Design review of an antibody Fv against ferrous iron transport protein A

The starting design was an antibody Fv positioned on ferrous iron transport protein A from Chloroflexales. All structures and binding effects described here were computed, and none was measured.

Target sequence: MTAPRIPLSDVPVGQSATIITLGVVGPLRRRLLALGLIPGETLTVTRVAPLGDPLEIELKGYRLSLRKADAGQILVSG

Starting design: VH: DVQLQESGPSLVKPSQTLSLTCSVTGDSITSKSWSWIRKFPGNRLEYMGYVSDDGSTKYNPSLKSRISITRDTSKNQYYLDLNSVTTEDTATYYCANENGQYWGQGTLVTVSA VL: DIVLTQSPATLSVTPGNSVSLSCRASQSVKFLVHWYQQKSHESPRLLIKYSTVLASGIPSRFRGRGRGTRFRLSINSVETEDFGMYFCQQLKSDSFTFGGGTKLEIK

Modelled complex:
């Protein structure tokens, strides 16, 4: 158990976390970077759909839905 | 599919170094962080430390002067060395992956004269 | 140094009933708590990650809640395979401290 690098998919609803790395690739990566999901920024997980996928995050006052698999590739700190 | 197994001596004399090996299959030790945890008689668990994916280490402050965790990436193994043991180091020793989802079966090490 | 205090130390329950186990931290650990089950002669089994997230392969009768300093593990309709030790662990500080455990036993 390291100082946790937590997959975003494991952050509880209502909690905030700070981005460490973006493990996503391709057009999704470019979109997330353009929206400001960069290392050091803080996001909040605001909602998860009933089946656990997708999840909704809030960053800089706007909201974004992410598939669980994509969120699992974004590492955050608690 | 990820499996960990501890190996090493079951009996160590006081003042010696306790040395254990964790063999990992199903994952590369350079892709994750890997931990040592021990369980004392009486069901008390103690986190000992880890080696991270980049090879850096971090130790429980209570053990910092006595503990060393190393790895051999070619064998996919990582190791625990605990120096200057006393009978208070008698415990079952576990290796585990970084999020605690996979554990070895544990190995009892008794420290006795 | 963050101390985790688990209560009760022992909890006797008849299968089919529900229970709730407590873990209190001496200072805030936010959501950074894991829960483990350990049966006699077995390795610990991860049940709950980060206070509320059910670990892979764990039945939905297990539920975690809490944040800050107060955490609970609930087991709805306890089954005979659930008896054993339960531990909480904090991941906020480098000591990654475990609680002293709660023994769940048949009544």
């Amino acid at each position: 158990m390291t100082a946790p690098r937590i997959p975003l998919s494991d952050v509880p609803v209502g909690q905030s976390a700070t981005i460490i790395t973006l493990g996503v690739v391709g057009p999704l990566r470019r979109r997330l970077l353009a929206l400001g999901l960069i290392p050091g920024e803080t996001l909040t997980v605001t909602r998860v759909a009933p089946l656990g996928d997708p999840l909704e995050i809030e960053l800089k006052g706007y909201r974004l839905s992410l598939r669980k698999a994509d969120a699992g590739q974004i590492l955050v700190s608690g | 599919d990820v499996q960990l197994q501890e190996s090493g001596p079951s009996l160590v004399k006081p003042s010696q170094t306790l040395s254990l090996t964790c063999s990992v299959t199903g994952d590369s030790i350079t892709s994750k962080s890997w931990s040592w945890i021990r369980k004392f008689p009486g069901n008390r668990l103690e986190y000992m430390g880890y080696v991270s994916d980049d090879g850096s280490t971090k130790y429980n402050p209570s053990l910092k002067s006595r503990i060393s965790i190393t790895r051999d990436t070619s064998k996919n193994q990582y190791y625990l060395d605990l120096n200057s043991v006393t009978t208070e180091d008698t415990a079952t020793y576990y290796c585990a992956n970084e999020n605690g989802q996979y554990w070895g079966q544990g190995t009892l090490v008794t420290v006795s004269a | 140094d963050i101390v985790l205090t688990q209560s009760p130390a022992t909890l006797s329950v008849t299968p089919g009933n529900s229970v709730s186990l407590s873990c209190r931290a001496s200072q805030s650990v936010k959501f950074l708590v894991h829960w483990y089950q350990q049966k006699s002669h077995e390795s610990p089994r991860l049940l709950i990650k980060y206070s509320t997230v059910l670990a892979s392969g764990i039945p939905s009768r297990f539920r975690g809640r809490g944040r800050g300093t107060r955490f609970r593990l609930s087991i709805n309709s306890v089954e005979t395979e659930d008896f054993g030790m339960y531990f909480c662990q904090q991941l906020k500080s480098d000591s990654f401290t475990f609680g002293g455990g709660t023994k769940l036993e048949i009544k």

Numbering runs sequentially along each chain. Binder residues are labelled heavy or light, and all others belong to the target. The light chain made most of the starting contacts. Light F31 lay against I6, P12, Q15 and G78, and light K30 hydrogen-bonded to the G78 backbone. Light Y50 covered I6 and D10, light V53 rested on D10, and light K49 formed a salt bridge with D10. Heavy D53 formed another with R5. Each step modified the baseline, meaning the best design up to that point.

Step 1. The replacements were D to G at heavy position 53, the partner of R5, and N to L at heavy position 99, which had no stable target contact. The variant was predicted to be a weaker binder than the baseline. The pose shifted, and neither new residue held the target. Losing the salt bridge was the likely cost, although the two replacements were not separated.

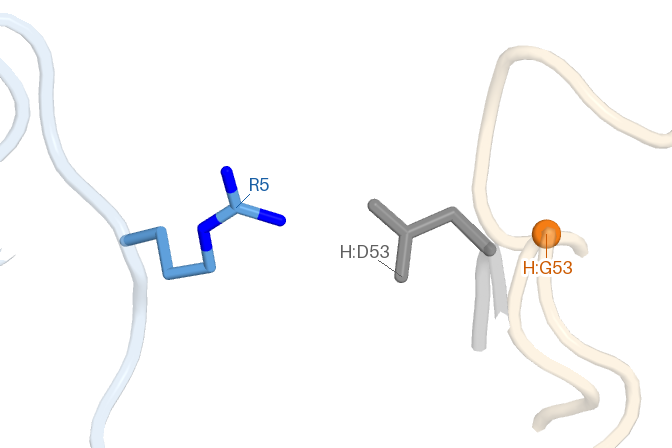
D to G at heavy position 53 beside R5, with the old side chain gray, the new one orange and target residues blue. Here and below, any dashes link polar atoms that lie close in one sampled model; the discussion ignores those that don't recur across predictions.

Step 2. Y to R at light position 50 replaced the CDR-L2 ring lying on I6 and D10. Predicted engagement with the target faded sharply, and no reliable pose emerged. Arginine might seem a natural partner for D10, but its flexible, charged side chain was probably a poor substitute for a flat ring against hydrophobic I6.

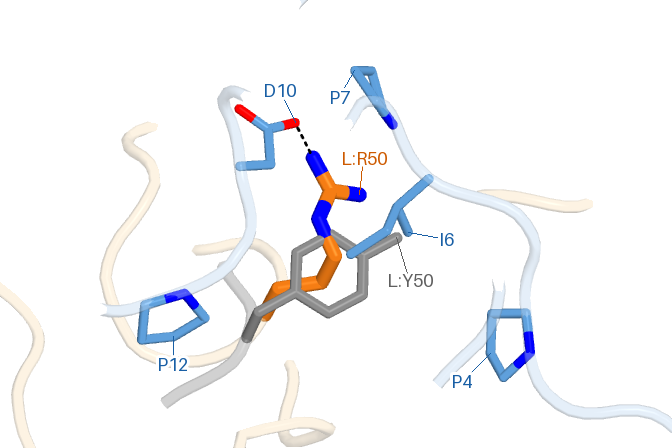
Y to R at light position 50, with P4, I6, P7, D10 and P12.

Step 3. Y to Q at heavy position 50, which grazed M1, came with V to S at light position 53, which rested on D10. Together they strengthened predicted binding, and the pair entered the baseline. In a shifted pose, light S53 hydrogen-bonded to D10, light T52 reached P12, and heavy Q50 made no lasting contact. A hydroxyl plausibly suited the carboxylate better than valine's methyl groups, but the credit belonged to the pair.

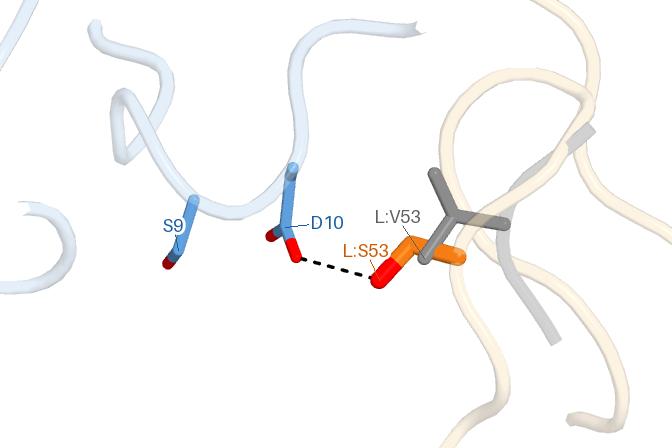
V to S at light position 53, with S9 and D10.

Step 4. Y to N at light position 50 put a small amide in place of the ring on I6 and D10. Once it was made, the modelled interaction was severely undermined. Light N50 touched both residues and added a hydrogen bond to D10, while light T52 lost P12. The new bond apparently could not make up for the broad aromatic surface.

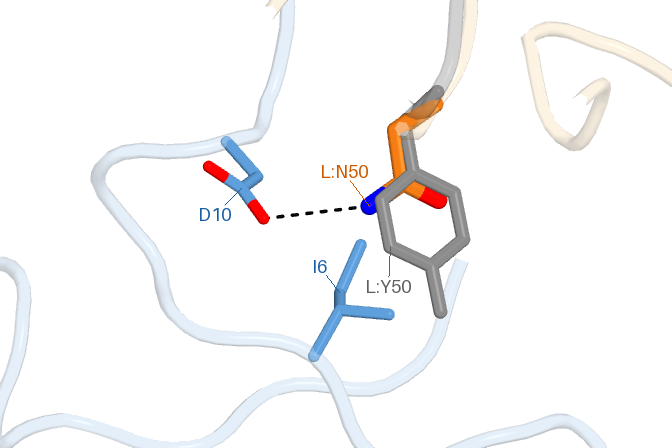
Y to N at light position 50, with I6 and D10.

Step 5. K to G at heavy position 58 removed a CDR-H2 side chain that had no stable target contact. This variant was predicted to be a stronger binder and became the baseline. Glycine made no firm contact either, so the contacts did not explain the gain. Extra room or backbone freedom may have helped.

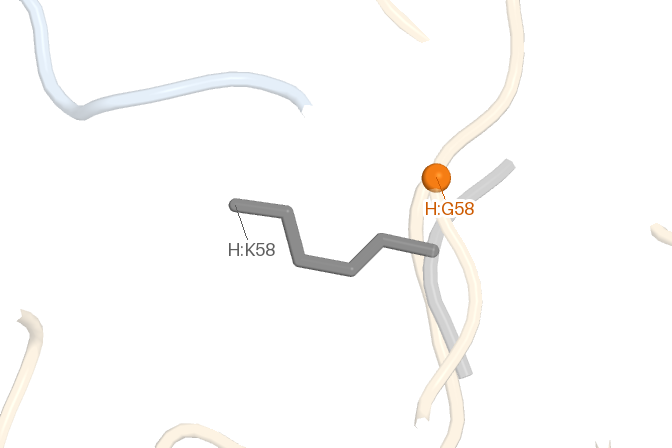
K to G at heavy position 58, with no target residue close enough to draw.

Step 6. S to W at light position 93 enlarged a CDR-L3 residue that had no persistent hold on the target. Predicted engagement remained about steady, and the serine stayed in the baseline. The tryptophan found no regular partner, which suggested that its bulk lay outside the interface.

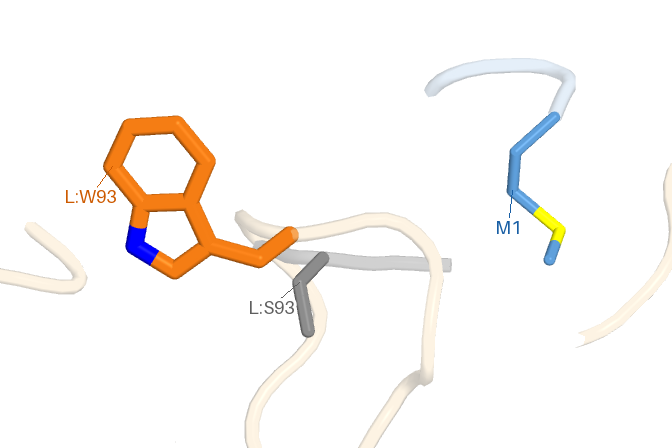
S to W at light position 93, with M1.

Step 7. K to M at light position 30 replaced the lysine bonded to the G78 backbone. It greatly weakened predicted binding. Light M30 had no stable target contact. Methionine has a similar reach but no charged amino group to donate a hydrogen bond, so that group was probably what held this end of the target.

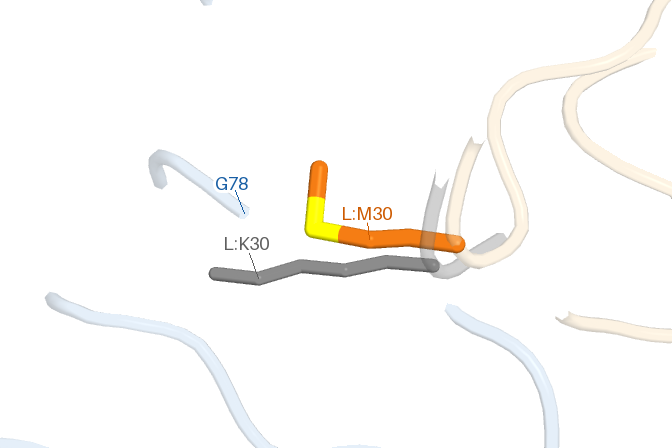
K to M at light position 30, with G78.

Step 8. Y to L at light position 50, over I6 and D10, was combined with D to T at light position 94, against M1. With both made, the computed interaction was badly undermined. The new residues kept those contacts, but light T52 lost P12 and light S53 lost its hydrogen bond to D10. Leucine may have supported the neighbouring CDR-L2 contacts less well than a ring, though the threonine could also have contributed.

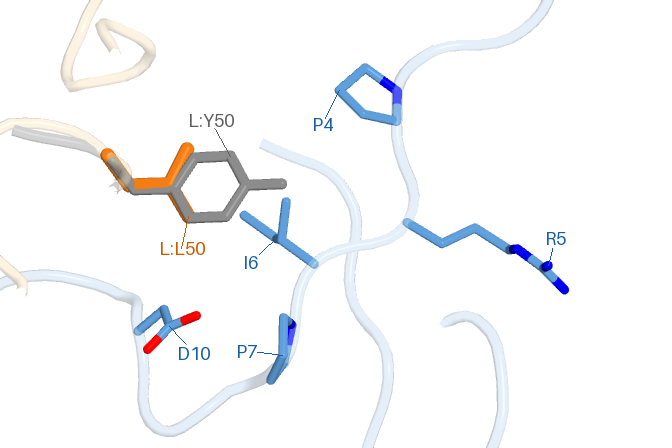
Y to L at light position 50, with P4, R5, I6, P7 and D10.

Step 9. Y to Q at light position 50, again the contact for I6 and D10, came with L to F at light position 91, which brushed P4. The variant was predicted to be a far weaker binder, and it could not be placed reliably on the target. That fitted the earlier losses of the ring, but either replacement might have been responsible.

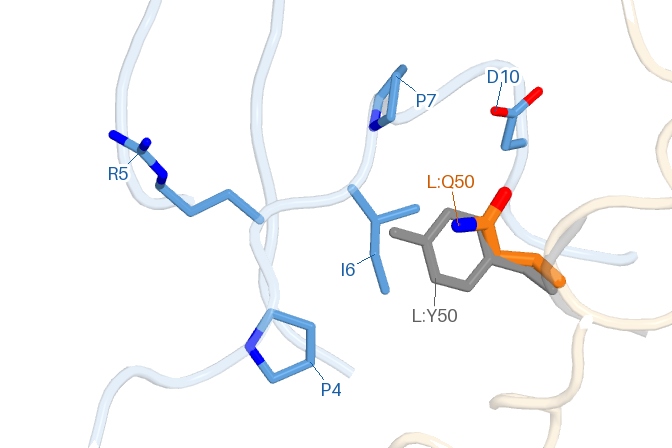
Y to Q at light position 50, with P4, R5, I6, P7 and D10.

Step 10. L to F at light position 91, on the fringe of P4, was then made alone. Modelled engagement fell steeply. Light F91 still only brushed P4, so the contacts gave no explanation, although the larger ring may have crowded the binder's own loops. This loss also meant that step 9 could not be blamed on glutamine alone.

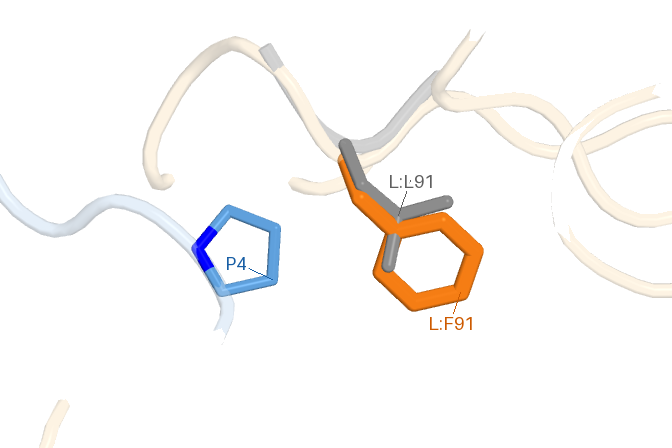
L to F at light position 91, with P4.

Step 11. S to G at light position 93 trimmed a residue with no stable target contact. It strengthened predicted binding and was carried into the baseline. Light G93 gained no contact, and light D94 left M1, so the contacts did not account for the gain. Since tryptophan had been neutral here, glycine's backbone freedom was a likelier cause than relief of crowding.

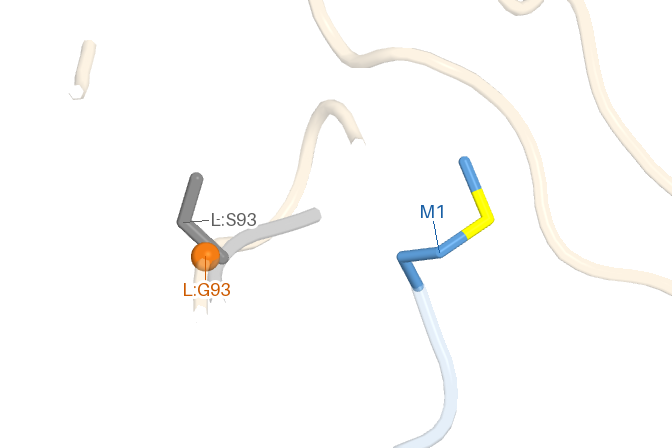
S to G at light position 93, with M1.

Step 12. F to L at light position 96 replaced a ring that now lay against M1. Once it was made, the predicted interaction was strongly undermined. Light L96 did not hold the target and heavy Y47 also lost M1, although light L32 gained contact with P4. The two rings had probably formed a shared seat for the methionine, which the smaller leucine could not maintain.

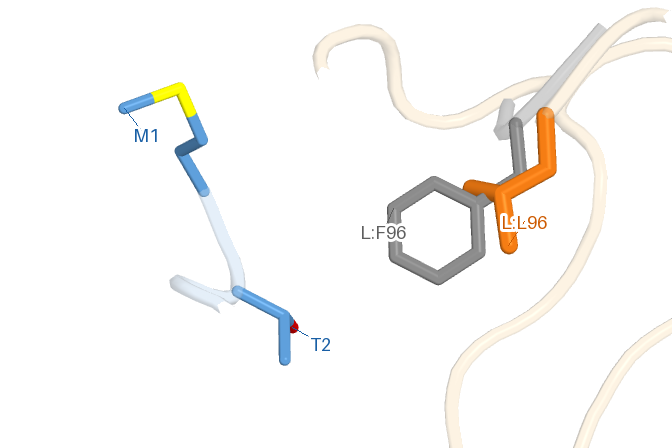
F to L at light position 96, with M1 and T2.

Step 13. G to D at heavy position 58 was paired with Y to K at heavy position 59, both at the margin of M1. The variant was predicted to be a much weaker binder. Heavy D58 met M1 and T2 and hydrogen-bonded to the T2 backbone, while heavy K59 remained marginal. However, heavy Y47 and light F96 lost M1, and light Y50 lost a contact it had acquired with P4. The pair seemed to draw the target's N-terminus out of a better position.

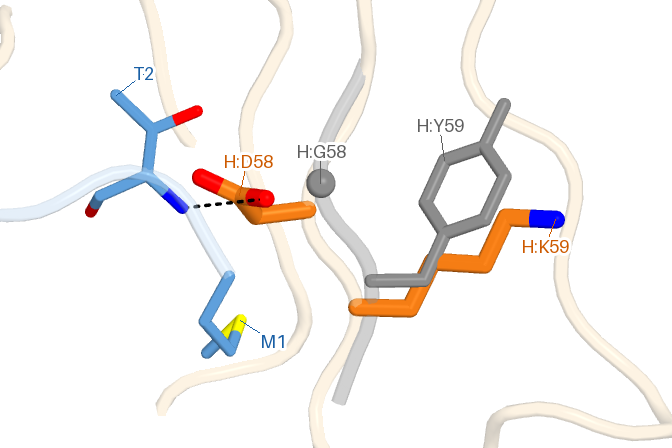
G to D at heavy position 58 and Y to K at heavy position 59, with M1 and T2.

Step 14. G to N at heavy position 58, which skimmed M1, came with Y to K at light position 50, which covered P4, I6 and D10. Predicted engagement faded drastically, leaving no dependable pose. Lysine may have shared arginine's difficulty in standing in for the ring, but its effect could not be separated from that of giving up the glycine.

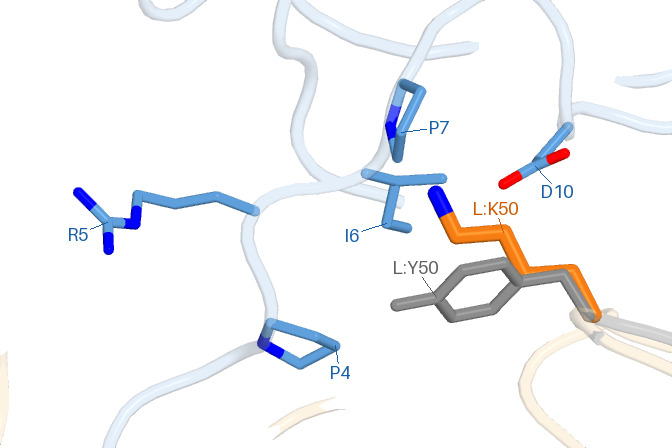
Y to K at light position 50, laid onto the earlier design's pose, with P4, R5, I6, P7 and D10.

Step 15. L to N at light position 32 changed a residue in faint contact with P4 and I6. It weakened predicted binding. Light N32 grazed I6 and G78, and P4 moved from light Y50 to light L91 and F96. A polar amide probably fitted this hydrophobic patch less well than leucine.

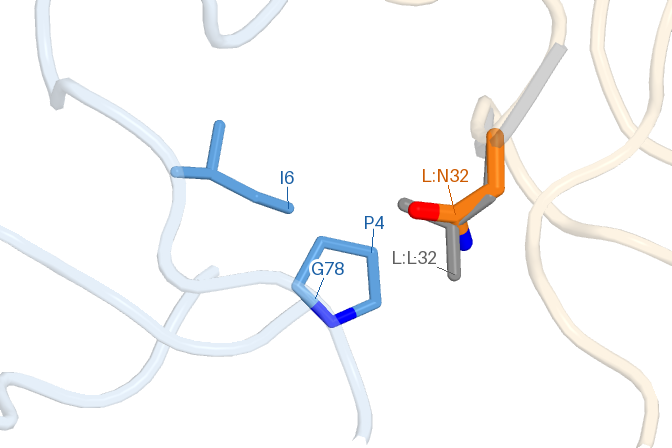
L to N at light position 32, with P4, I6 and G78.

Step 16. K to E at heavy position 32, which had no stable target contact, accompanied S to V at light position 53, which was hydrogen-bonded to D10. With these made, the modelled interaction was undermined. Heavy E32 only grazed R5. Light V53 touched D10 without the hydrogen bond, light T52 lost P12, and light Y50 lost P4. This agreed with step 3 in suggesting a role for the serine, again without isolating it.

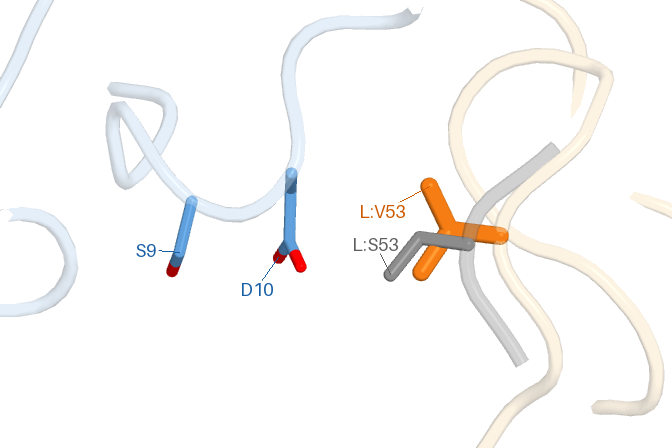
S to V at light position 53, with S9 and D10.

Step 17. G to L at heavy position 58 added a hydrophobic side chain where glycine had skimmed M1. The variant was predicted to be a far weaker binder. Heavy L58 made no lasting contact, and heavy Y47 and light F96 both lost M1. Every design with a side chain here had fared worse than its glycine counterpart, suggesting that M1 needed the room to settle.

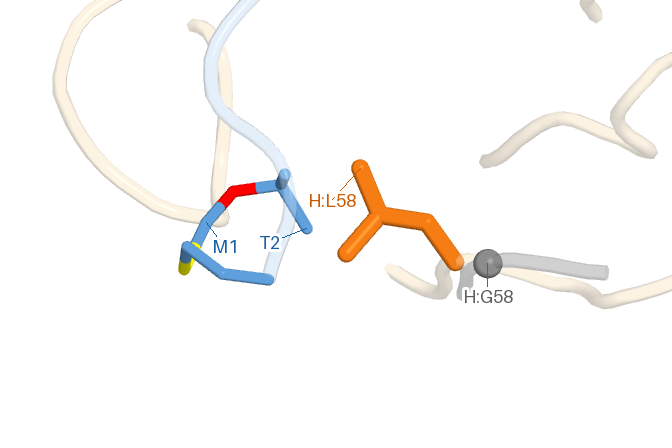
G to L at heavy position 58, with M1 and T2.

Step 18. Y to W at light position 50 exchanged the ring over P4, I6 and D10 for a larger one. Predicted engagement held roughly steady, and the baseline kept its tyrosine. Light W50 preserved all of those contacts, and light S53 gained a hydrogen bond to the D10 backbone. A broad aromatic face, which the other replacements here lacked, seemed to matter more than tyrosine's hydroxyl.

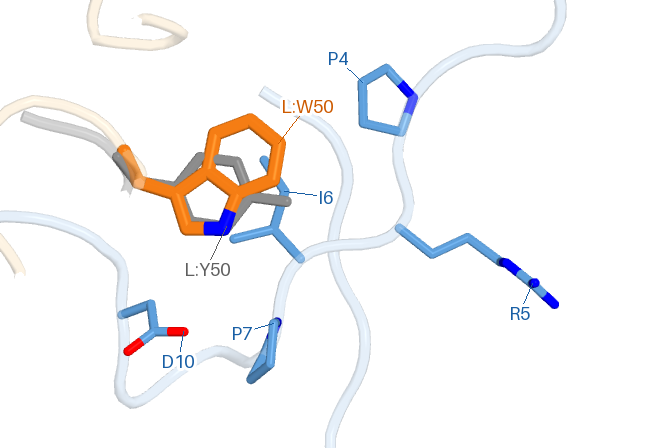
Y to W at light position 50, with P4, R5, I6, P7 and D10.

The best design was the baseline reached at step 11. It carried Y to Q at heavy position 50, K to G at heavy position 58, V to S at light position 53 and S to G at light position 93. It was predicted to bind far better than the start, with a confidently modelled interface.

Final design: VH: DVQLQESGPSLVKPSQTLSLTCSVTGDSITSKSWSWIRKFPGNRLEYMGQVSDDGSTGYNPSLKSRISITRDTSKNQYYLDLNSVTTEDTATYYCANENGQYWGQGTLVTVSA VL: DIVLTQSPATLSVTPGNSVSLSCRASQSVKFLVHWYQQKSHESPRLLIKYSTSLASGIPSRFRGRGRGTRFRLSINSVETEDFGMYFCQQLKGDSFTFGGGTKLEIK

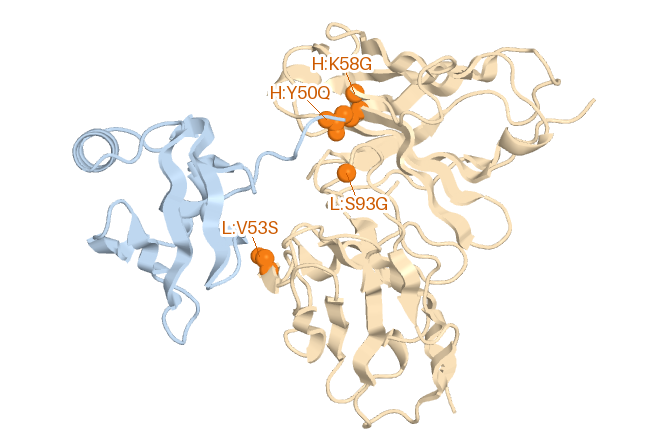
The final complex, with the target pale blue, the binder pale orange and the side chains that differ from the start as orange spheres.

Against this target, the predictions favored aromatic cover for the N-terminal stretch. That meant tyrosine or tryptophan at light position 50 over P4, I6 and D10, and heavy Y47 with light F96 against M1. Light F31, never varied, covered I6, V11, P12, Q15 and G78, with light T52 also on P12. The favored polar partners were light K30 for the G78 backbone, light K49 and S53 for D10, and heavy D53 and E98 for R5, although only light K30 was tested alone.

Around those contacts, the predictions favored glycine at heavy position 58 and light position 93, and leucine at light positions 32 and 91. They argued against non-aromatic residues at light position 50, a smaller side chain at light position 96, added bulk at heavy position 58 or light position 91, and trading established packing for a new hydrogen bond.